The target is a DUF4878 domain-containing protein from Bacillales, possibly a single domain of it.

Target sequence: MKRLVTVLLGTIWLAGCGSSGPAVEELDRVPREVEEAIETEHSLQMIDNGTASYLVFRTYLSVKPEFETRGSTLIIDLKEAPPKSDQIKTHVYKVETDWKLDTIETRINGEPAPFAVITSI

Starting nanobody binder, numbered sequentially along its chain: EVQLVESGGGLVQPGGSLRLSCTASGMVFGIRLMGWYRQAPGNQRELAATIIGGTTKYYADSVKGRFTISRDKNTVYLQMNSLKPEDTAVYYCHLIIQRGLRIPESYWGQGTQVTVSS

This is the structural model for those sequences.
Amino acid sequence: MKRLVTVLLGTIWLAGCGSSGPAVEELDRVPREVEEAIETEHSLQMIDNGTASYLVFRTYLSVKPEFETRGSTLIIDLKEAPPKSDQIKTHVYKVETDWKLDTIETRINGEPAPFAVITSI
Amino acid sequence: EVQLVESGGGLVQPGGSLRLSCTASGMVFGIRLMGWYRQAPGNQRELAATIIGGTTKYYADSVKGRFTISRDKNTVYLQMNSLKPEDTAVYYCHLIIQRGLRIPESYWGQGTQVTVSS
């Protein structure tokens, strides 16, 4: 049976009270076509499949993402914290693009961070 | 090539103080993190203290108020005061660098022993 309590954590955390901002979700399982497009030598990559944009961030540090919508811009601020392991972790954030977004702006620790590569698939 | 040189460990009585230092040399550009992890026998390596970016400091709860981390360019320091037997461990210098838009690189020192014993 579905649990309304689980929706509270995901939905309220992300929800703007107004027009329901875009859904952003860190994925536990990455779609195969997205995973195959990841270029592992880059720290920050965007992959777009026509229905969603996937922000890929590879780092040793732990990541605490913060999200903010300003007009048609989604700001994703990747706040880094001390690493919990000695391994690079690949974080993938799915952004639904059927919402009316013009731009996704990425920051690392508050500073604007350019994508090394943007891939359409 | 990046090298980490640690110093300052040793044997000290409970309540004593030690100051660890670690200098990064070589092709050290884009320092993202410098800090200290520690590992006691039989335990996993755990955070002691670290600096992310230029100024953001993190401490393990077990050392807050007793340890102070600081950084001057390519050298990170850990001032350890009011030392307890539970602080006995090998302390490893940790460096993460990022060159432009490439994946970050992680480096560890060889470790320096800190022993707090009567």

All structures and binding outcomes here are computed predictions, untested by experiment.

The first mutant changes the binder's isoleucine 52 to leucine in CDR2 and serine 106 to lysine in CDR3. Predicted binding stays about the same. Lys106 adds a salt bridge and a hydrogen bond with target Asp86, but binder positions 47, 50 and 52 lose contact with target Pro82. Gains and losses may cancel, and the starting sequence remains the working design.

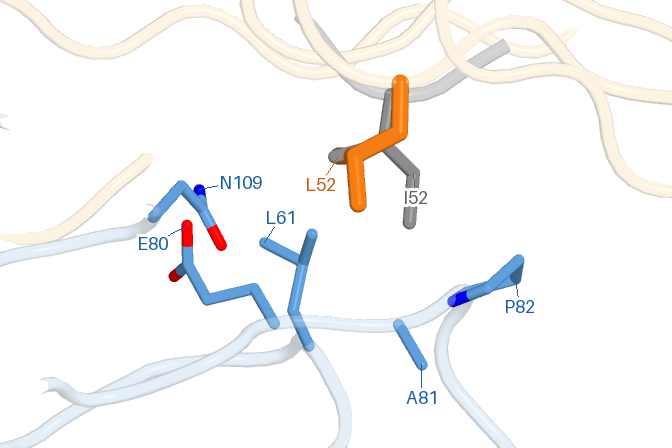
Isoleucine 52 to leucine near target Leu61, Glu80, Ala81 and Pro82, with the old side chain gray, the new one orange and target residues blue. Here and below, any dashes link polar atoms that lie close in one sampled model; the discussion ignores those that don't recur across predictions.

Changing arginine 102 to glutamine and serine 106 to asparagine, both in CDR3, is predicted to impair binding. Originally, Arg102 only grazes target Glu41 and Ser43, while Ser106 rests against target Tyr60. The mutant cannot be placed reliably on the target, and those modest contacts do not explain why. It is set aside.

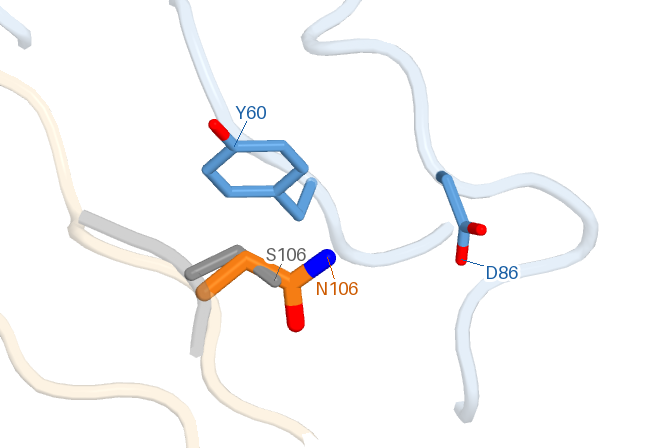
Serine 106 to asparagine, beside target Tyr60 and Asp86.

With threonine 50 to leucine in CDR2 and leucine 101 to histidine in CDR3, predicted binding is essentially unchanged. Leu50 still meets target Pro82. Like the leucine it replaces, His101 lies against target Pro114 and Ala116 and forms a backbone hydrogen bond with target Ser43. Binder Tyr37 and Tyr58 lose their hydrogen bonds to the target backbone at little apparent cost. Neither mutation is kept.

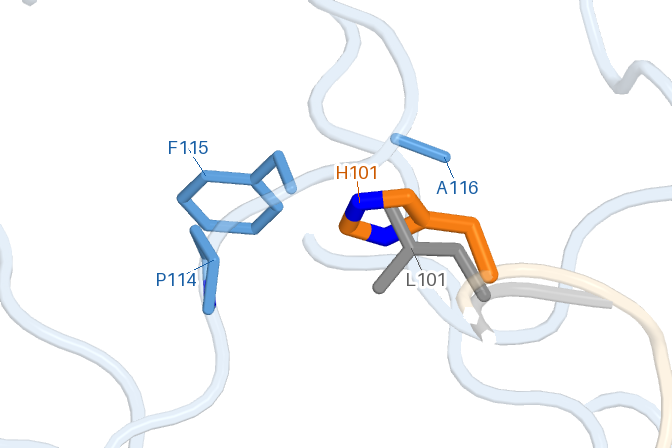
Leucine 101 to histidine, beside target Pro114, Phe115 and Ala116.

The next mutant combines isoleucine 103 to threonine, proline 104 to arginine and serine 106 to threonine. It is predicted to impair binding severely and is dropped. In the working design, Ile103 pairs its backbone with target Glu41 and leans on target Arg58 and Ile88, with Pro104 skimming the neighboring surface. No dependable complex emerges for the mutant. An arginine close to target Arg58 could be repelled, though any of these mutations may be responsible.

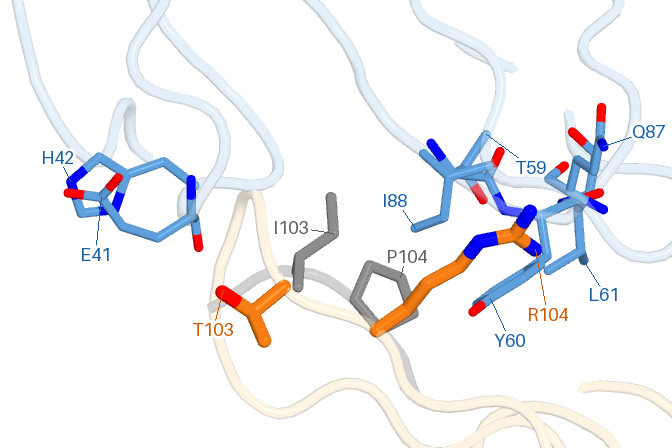
Proline 104 to arginine and isoleucine 103 to threonine, overlaid on the working design's pose near target Glu41, Thr59, Tyr60 and Ile88.

Leucine 101 to phenylalanine, together with glutamate 105 to tyrosine, is also predicted to impair binding greatly. Leu101 normally sits against target Pro114 and Ala116, and Glu105 just brushes target Tyr60. The mutant has no trustworthy placement and is discarded. Since histidine is tolerated at 101, a ring there is not enough to explain the result, and losing the charge at 105 may matter.

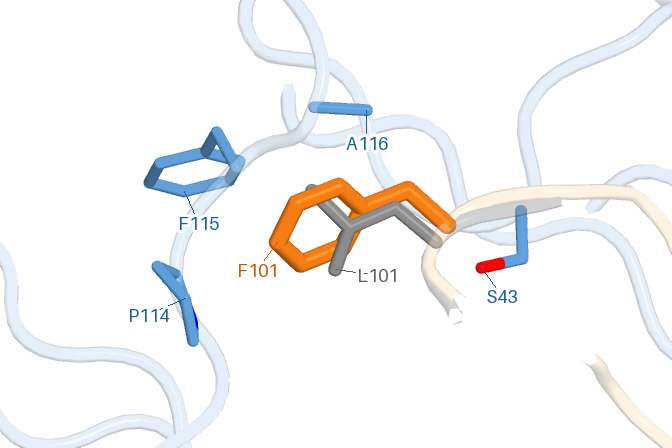
Leucine 101 to phenylalanine, near target Ser43, Pro114 and Ala116.

Shortening isoleucine 52 to valine and isoleucine 103 to valine is predicted to improve binding. Val52 gives up target Ala81 but retains Leu61, Glu80 and Pro82. Val103 preserves the isoleucine's contacts and also nestles against target Glu41, while binder Pro104 now reaches target Thr59. Valine keeps the branched, nonpolar shape with one carbon fewer, which may let the loops settle closer. Both mutations enter the working design.

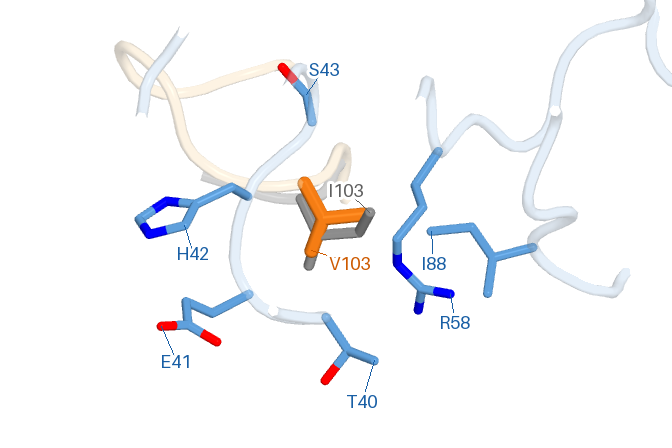
Isoleucine 103 to valine, among target Glu41, Arg58 and Ile88.

Tyrosine 58 to phenylalanine in CDR2, with valine 103 to histidine, makes no appreciable difference to predicted binding. Phe58 covers target Ala81 and Pro82 as the tyrosine does, suggesting that the hydroxyl is dispensable. His103 loses target Arg58 but maintains the backbone bond to target Glu41. The working design stays as it is.

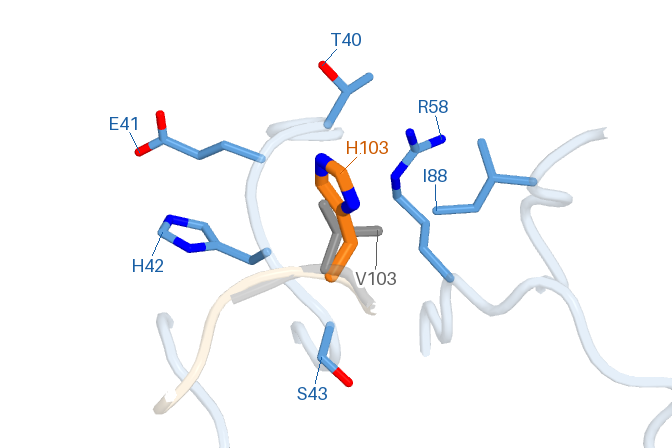
Valine 103 to histidine, near target Glu41, Arg58 and Ile88.

A mutant with leucine 33 to isoleucine in CDR1 and tyrosine 58 to serine is predicted to impair binding. Ile33 holds target Leu61 but no longer reaches Pro83, and Ser58 holds target Pro82 but not Ala81. Nearby, binder Thr50 shifts from target Pro82 to Pro83, and binder Tyr37 moves toward target Ser85 and Asp86. Thinner nonpolar cover over this proline-rich loop is a plausible cause. The pair is not retained.

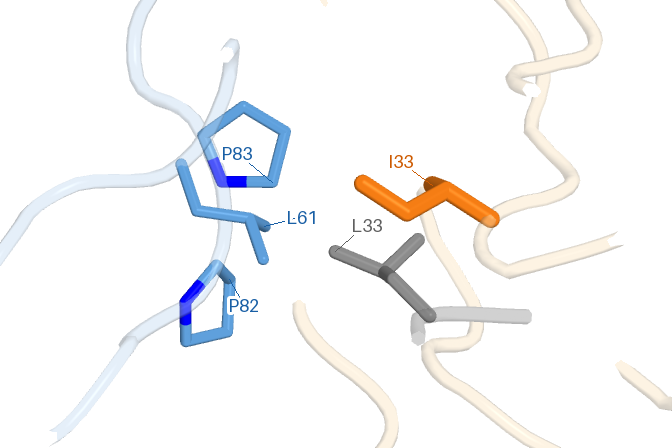
Leucine 33 to isoleucine, facing target Leu61, Pro82 and Pro83.

Next come arginine 32 to glycine in CDR1, leucine 101 to isoleucine and glutamate 105 to asparagine. Together they are predicted to impair binding sharply, and are left behind. Glycine cannot make Arg32's salt bridge with target Glu80, and isoleucine alters the shape offered to target Pro114 and Ala116. Glu105 has only a glancing contact to lose. With no reliable model of the complex, the contributions cannot be separated.

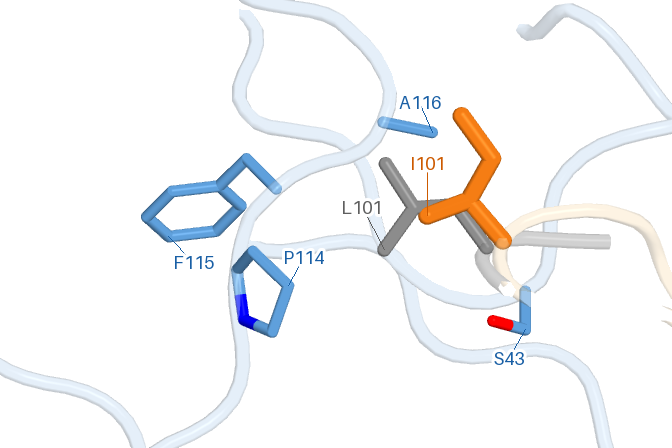
Leucine 101 to isoleucine, near target Ser43, Pro114 and Ala116.

Threonine 56 to aspartate and lysine 57 to leucine in CDR2 accompany proline 104 to glutamine. This mutant is predicted to improve binding. Positions 56 and 57 make no lasting target contact before or after. Whereas Pro104 simply rests on target Thr59, Gln104 hydrogen-bonds to it and to the backbone of target Tyr60, lying against both. Its amide can donate and accept hydrogen bonds, which offers a likely explanation, although the mutation is not tested alone. All three are carried forward.

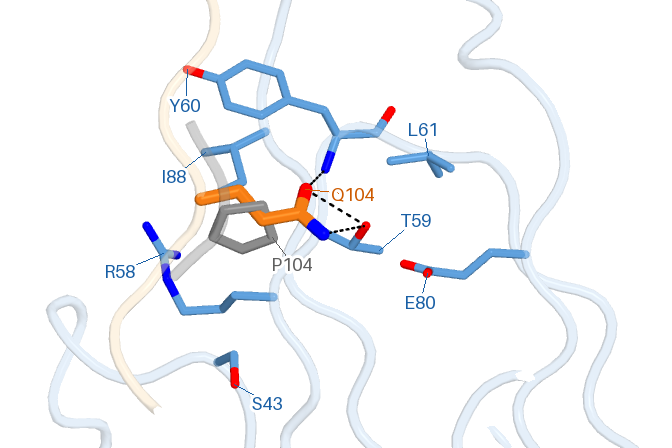
Proline 104 to glutamine, near target Thr59, Tyr60 and Glu80.

Leucine 101 to arginine, arginine 102 to methionine and serine 106 to leucine are jointly predicted to impair binding. Arg101 adds a hydrogen bond to the backbone of target Phe115, Met102 settles against target Glu41, and Leu106 extends to target Asp86. However, binder Leu47 loses target Pro82, and binder Val103 loses target Ile88. The new contacts may be poor chemical matches, since they put nonpolar side chains beside acidic ones. The mutant is passed over.

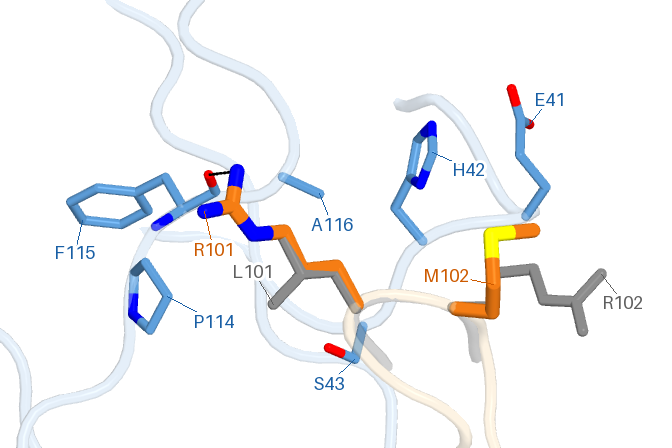
Leucine 101 to arginine and arginine 102 to methionine, near target Glu41, Ser43, Pro114 and Phe115.

Within CDR1, arginine 32 to tyrosine plus leucine 33 to isoleucine is predicted to impair binding heavily. Tyrosine has no positive charge to pair with target Glu80, and isoleucine reshapes the side chain that spans target Leu61 and Pro83. The mutant's placement is too uncertain to show new contacts, but losing the salt bridge plausibly contributes. The working design is unchanged.

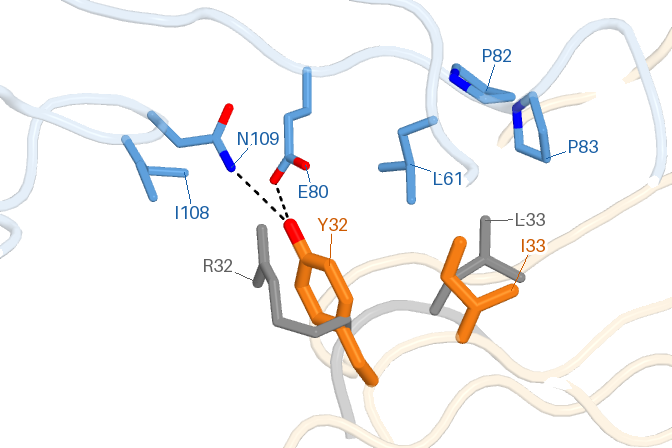
Arginine 32 to tyrosine and leucine 33 to isoleucine, near target Leu61, Glu80 and Pro83.

Another mutant carries leucine 33 to methionine, tyrosine 58 to lysine and leucine 101 to glutamine. It is predicted to impair binding markedly and goes no further. The original residues cover target Leu61 and Pro83, Ala81 and Pro82, and Pro114 and Ala116, respectively. No credible arrangement is found for their replacements. Putting flexible, mostly polar side chains on all these nonpolar patches at once may be too disruptive.

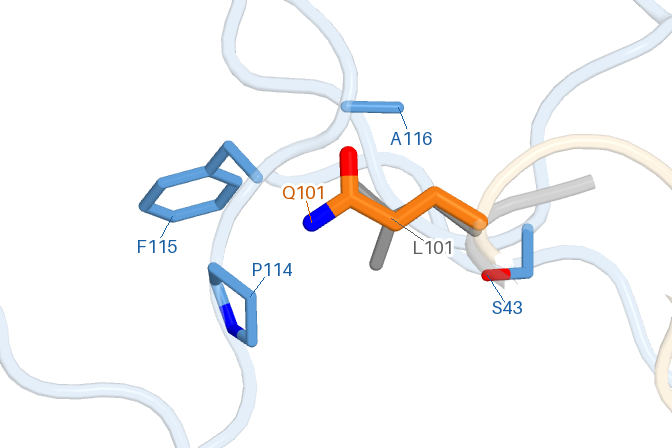
Leucine 101 to glutamine, overlaid on the working design's pose near target Ser43, Pro114 and Ala116.

After valine 103 to asparagine and serine 106 to lysine, predicted binding is much as before. Asn103 trades the backbone bond with target Glu41 for hydrogen bonds to target Arg58 and the backbone of Thr40. Lys106 again reaches the backbone of target Asp86, while binder Leu33, Tyr37 and Leu47 lose contacts at target Pro82 and Pro83. The exchange appears roughly even, and neither mutation is adopted.

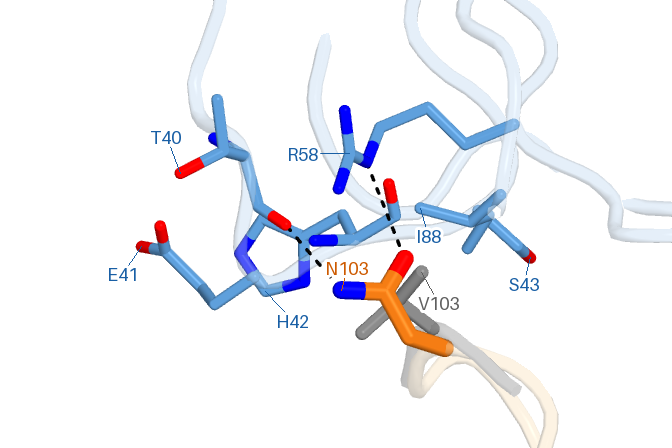
Valine 103 to asparagine, near target Thr40, Glu41, Arg58 and Ile88.

Phenylalanine 29 to serine in CDR1, with arginine 99 to proline in CDR3, is predicted to improve binding. Neither position touches the target consistently in either form. Binder Gln98 fits more closely against target Ser43, while binder Tyr37 and Val103 lose contact with target Pro83 and Ile88, respectively. These shifts do not explain the gain, though proline might stiffen CDR3 in a useful shape. Both mutations join the working design.

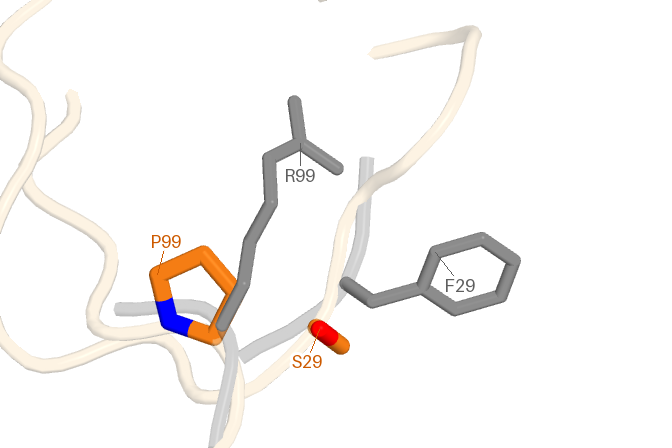
Phenylalanine 29 to serine and arginine 99 to proline, with no target residue close enough to be drawn.

Combining valine 103 to leucine with serine 106 to glutamate is predicted to impair binding substantially. Leu103 touches target Ile88 but abandons Glu41, and binder Leu101 loses its backbone pairing with target Ser43, suggesting that this stretch of CDR3 is displaced. Glu106 still meets target Tyr60, but its negative charge may be unwelcome near target Asp86. The mutant is rejected.

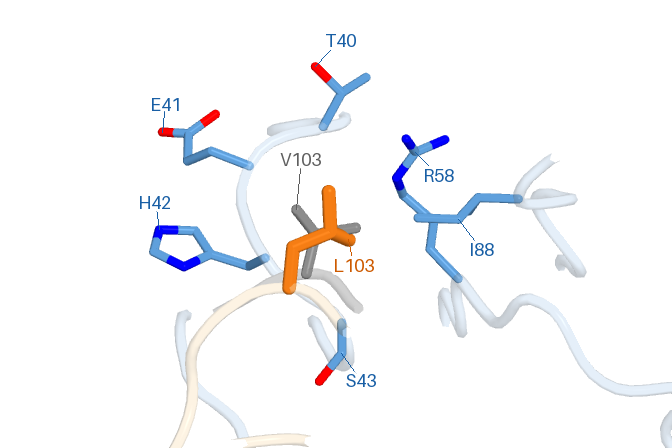
Valine 103 to leucine, near target Glu41, Ser43 and Ile88.

Arginine 102 to lysine, valine 103 to glycine and glutamine 104 to proline are together predicted to impair binding. Lys102 remains as peripheral as the arginine. Gly103 keeps the backbone bond to target Glu41 but has no side chain to rest there. In the working design, Gln104 hydrogen-bonds to target Thr59, Tyr60 and now also Glu80, whereas Pro104 only lies against target Arg58, Tyr60 and Ile88. Binder Leu101 also loses its bonds to target Ser43. The depleted polar network probably contributes, and the mutations are not kept.

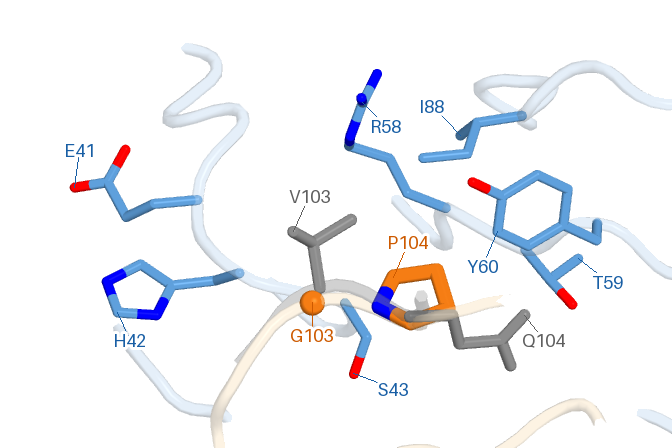
Glutamine 104 to proline and valine 103 to glycine, near target Glu41, Arg58, Thr59 and Tyr60.

Isoleucine 96 to leucine with glutamate 105 to valine, both in CDR3, is predicted to impair binding strongly. Leu96 still contacts target Tyr60 and Leu61, and Val105 loses only a faint touch on Tyr60. Elsewhere, binder Val52 and Gln104 let go of target Glu80, while binder Tyr37 and Val103 regain earlier contacts. So large a decline is not well explained by these shifts. The working design stands.

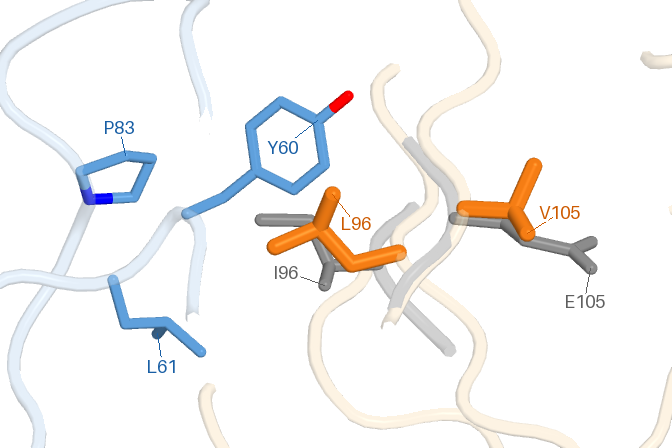
Isoleucine 96 to leucine and glutamate 105 to valine, near target Tyr60, Leu61 and Pro83.

The best design overall carries Ser29, Val52, Asp56, Leu57, Pro99, Val103 and Gln104. It has a confidently modelled interface and is predicted to bind far better than the starting nanobody.

Final sequence: EVQLVESGGGLVQPGGSLRLSCTASGMVSGIRLMGWYRQAPGNQRELAATIVGGTDLYYADSVKGRFTISRDKNTVYLQMNSLKPEDTAVYYCHLIIQPGLRVQESYWGQGTQVTVSS

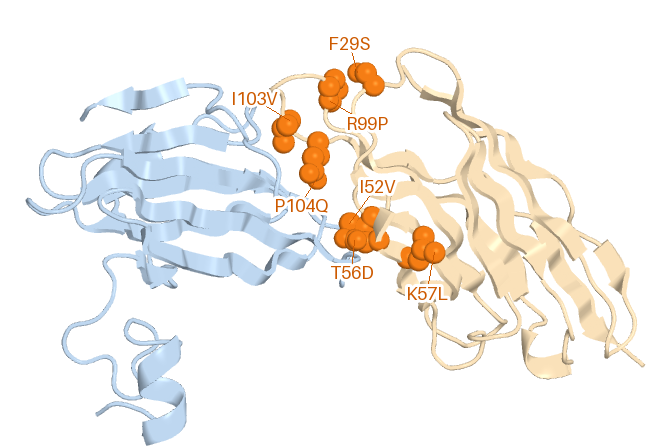
The final complex, with the target pale blue, the binder pale orange and side chains that differ from the start shown as orange spheres.

The predictions favor a binder that covers target Tyr60, Leu61 and Ala81 through Pro83 with largely nonpolar side chains. Binder Leu33, Leu47, Thr50, Val52 and Ile96 do this, along with an aromatic ring at 58. Beside that patch, they favor binder Arg32 paired with target Glu80, and glutamine at 104 bonding to target Thr59, Tyr60 and Glu80.

Along target Glu41 to Ser43, the favored CDR3 makes backbone hydrogen bonds from positions 101 and 103, supported by Gln98. Leucine or histidine suits 101, against target Pro114 and Ala116. Compact valine suits 103, with histidine and asparagine tolerated, and serine or lysine suits 106.

The predictions disfavor mutants that remove binder Arg32, replace Leu33, take the ring from 58, or put leucine or glycine at 103 or glutamate at 106. Every mutant altering binder Arg102 or Glu105 also fares worse, although these residues hardly meet the target. Because mutations always come in combination, these cautions apply most firmly to the combinations tried.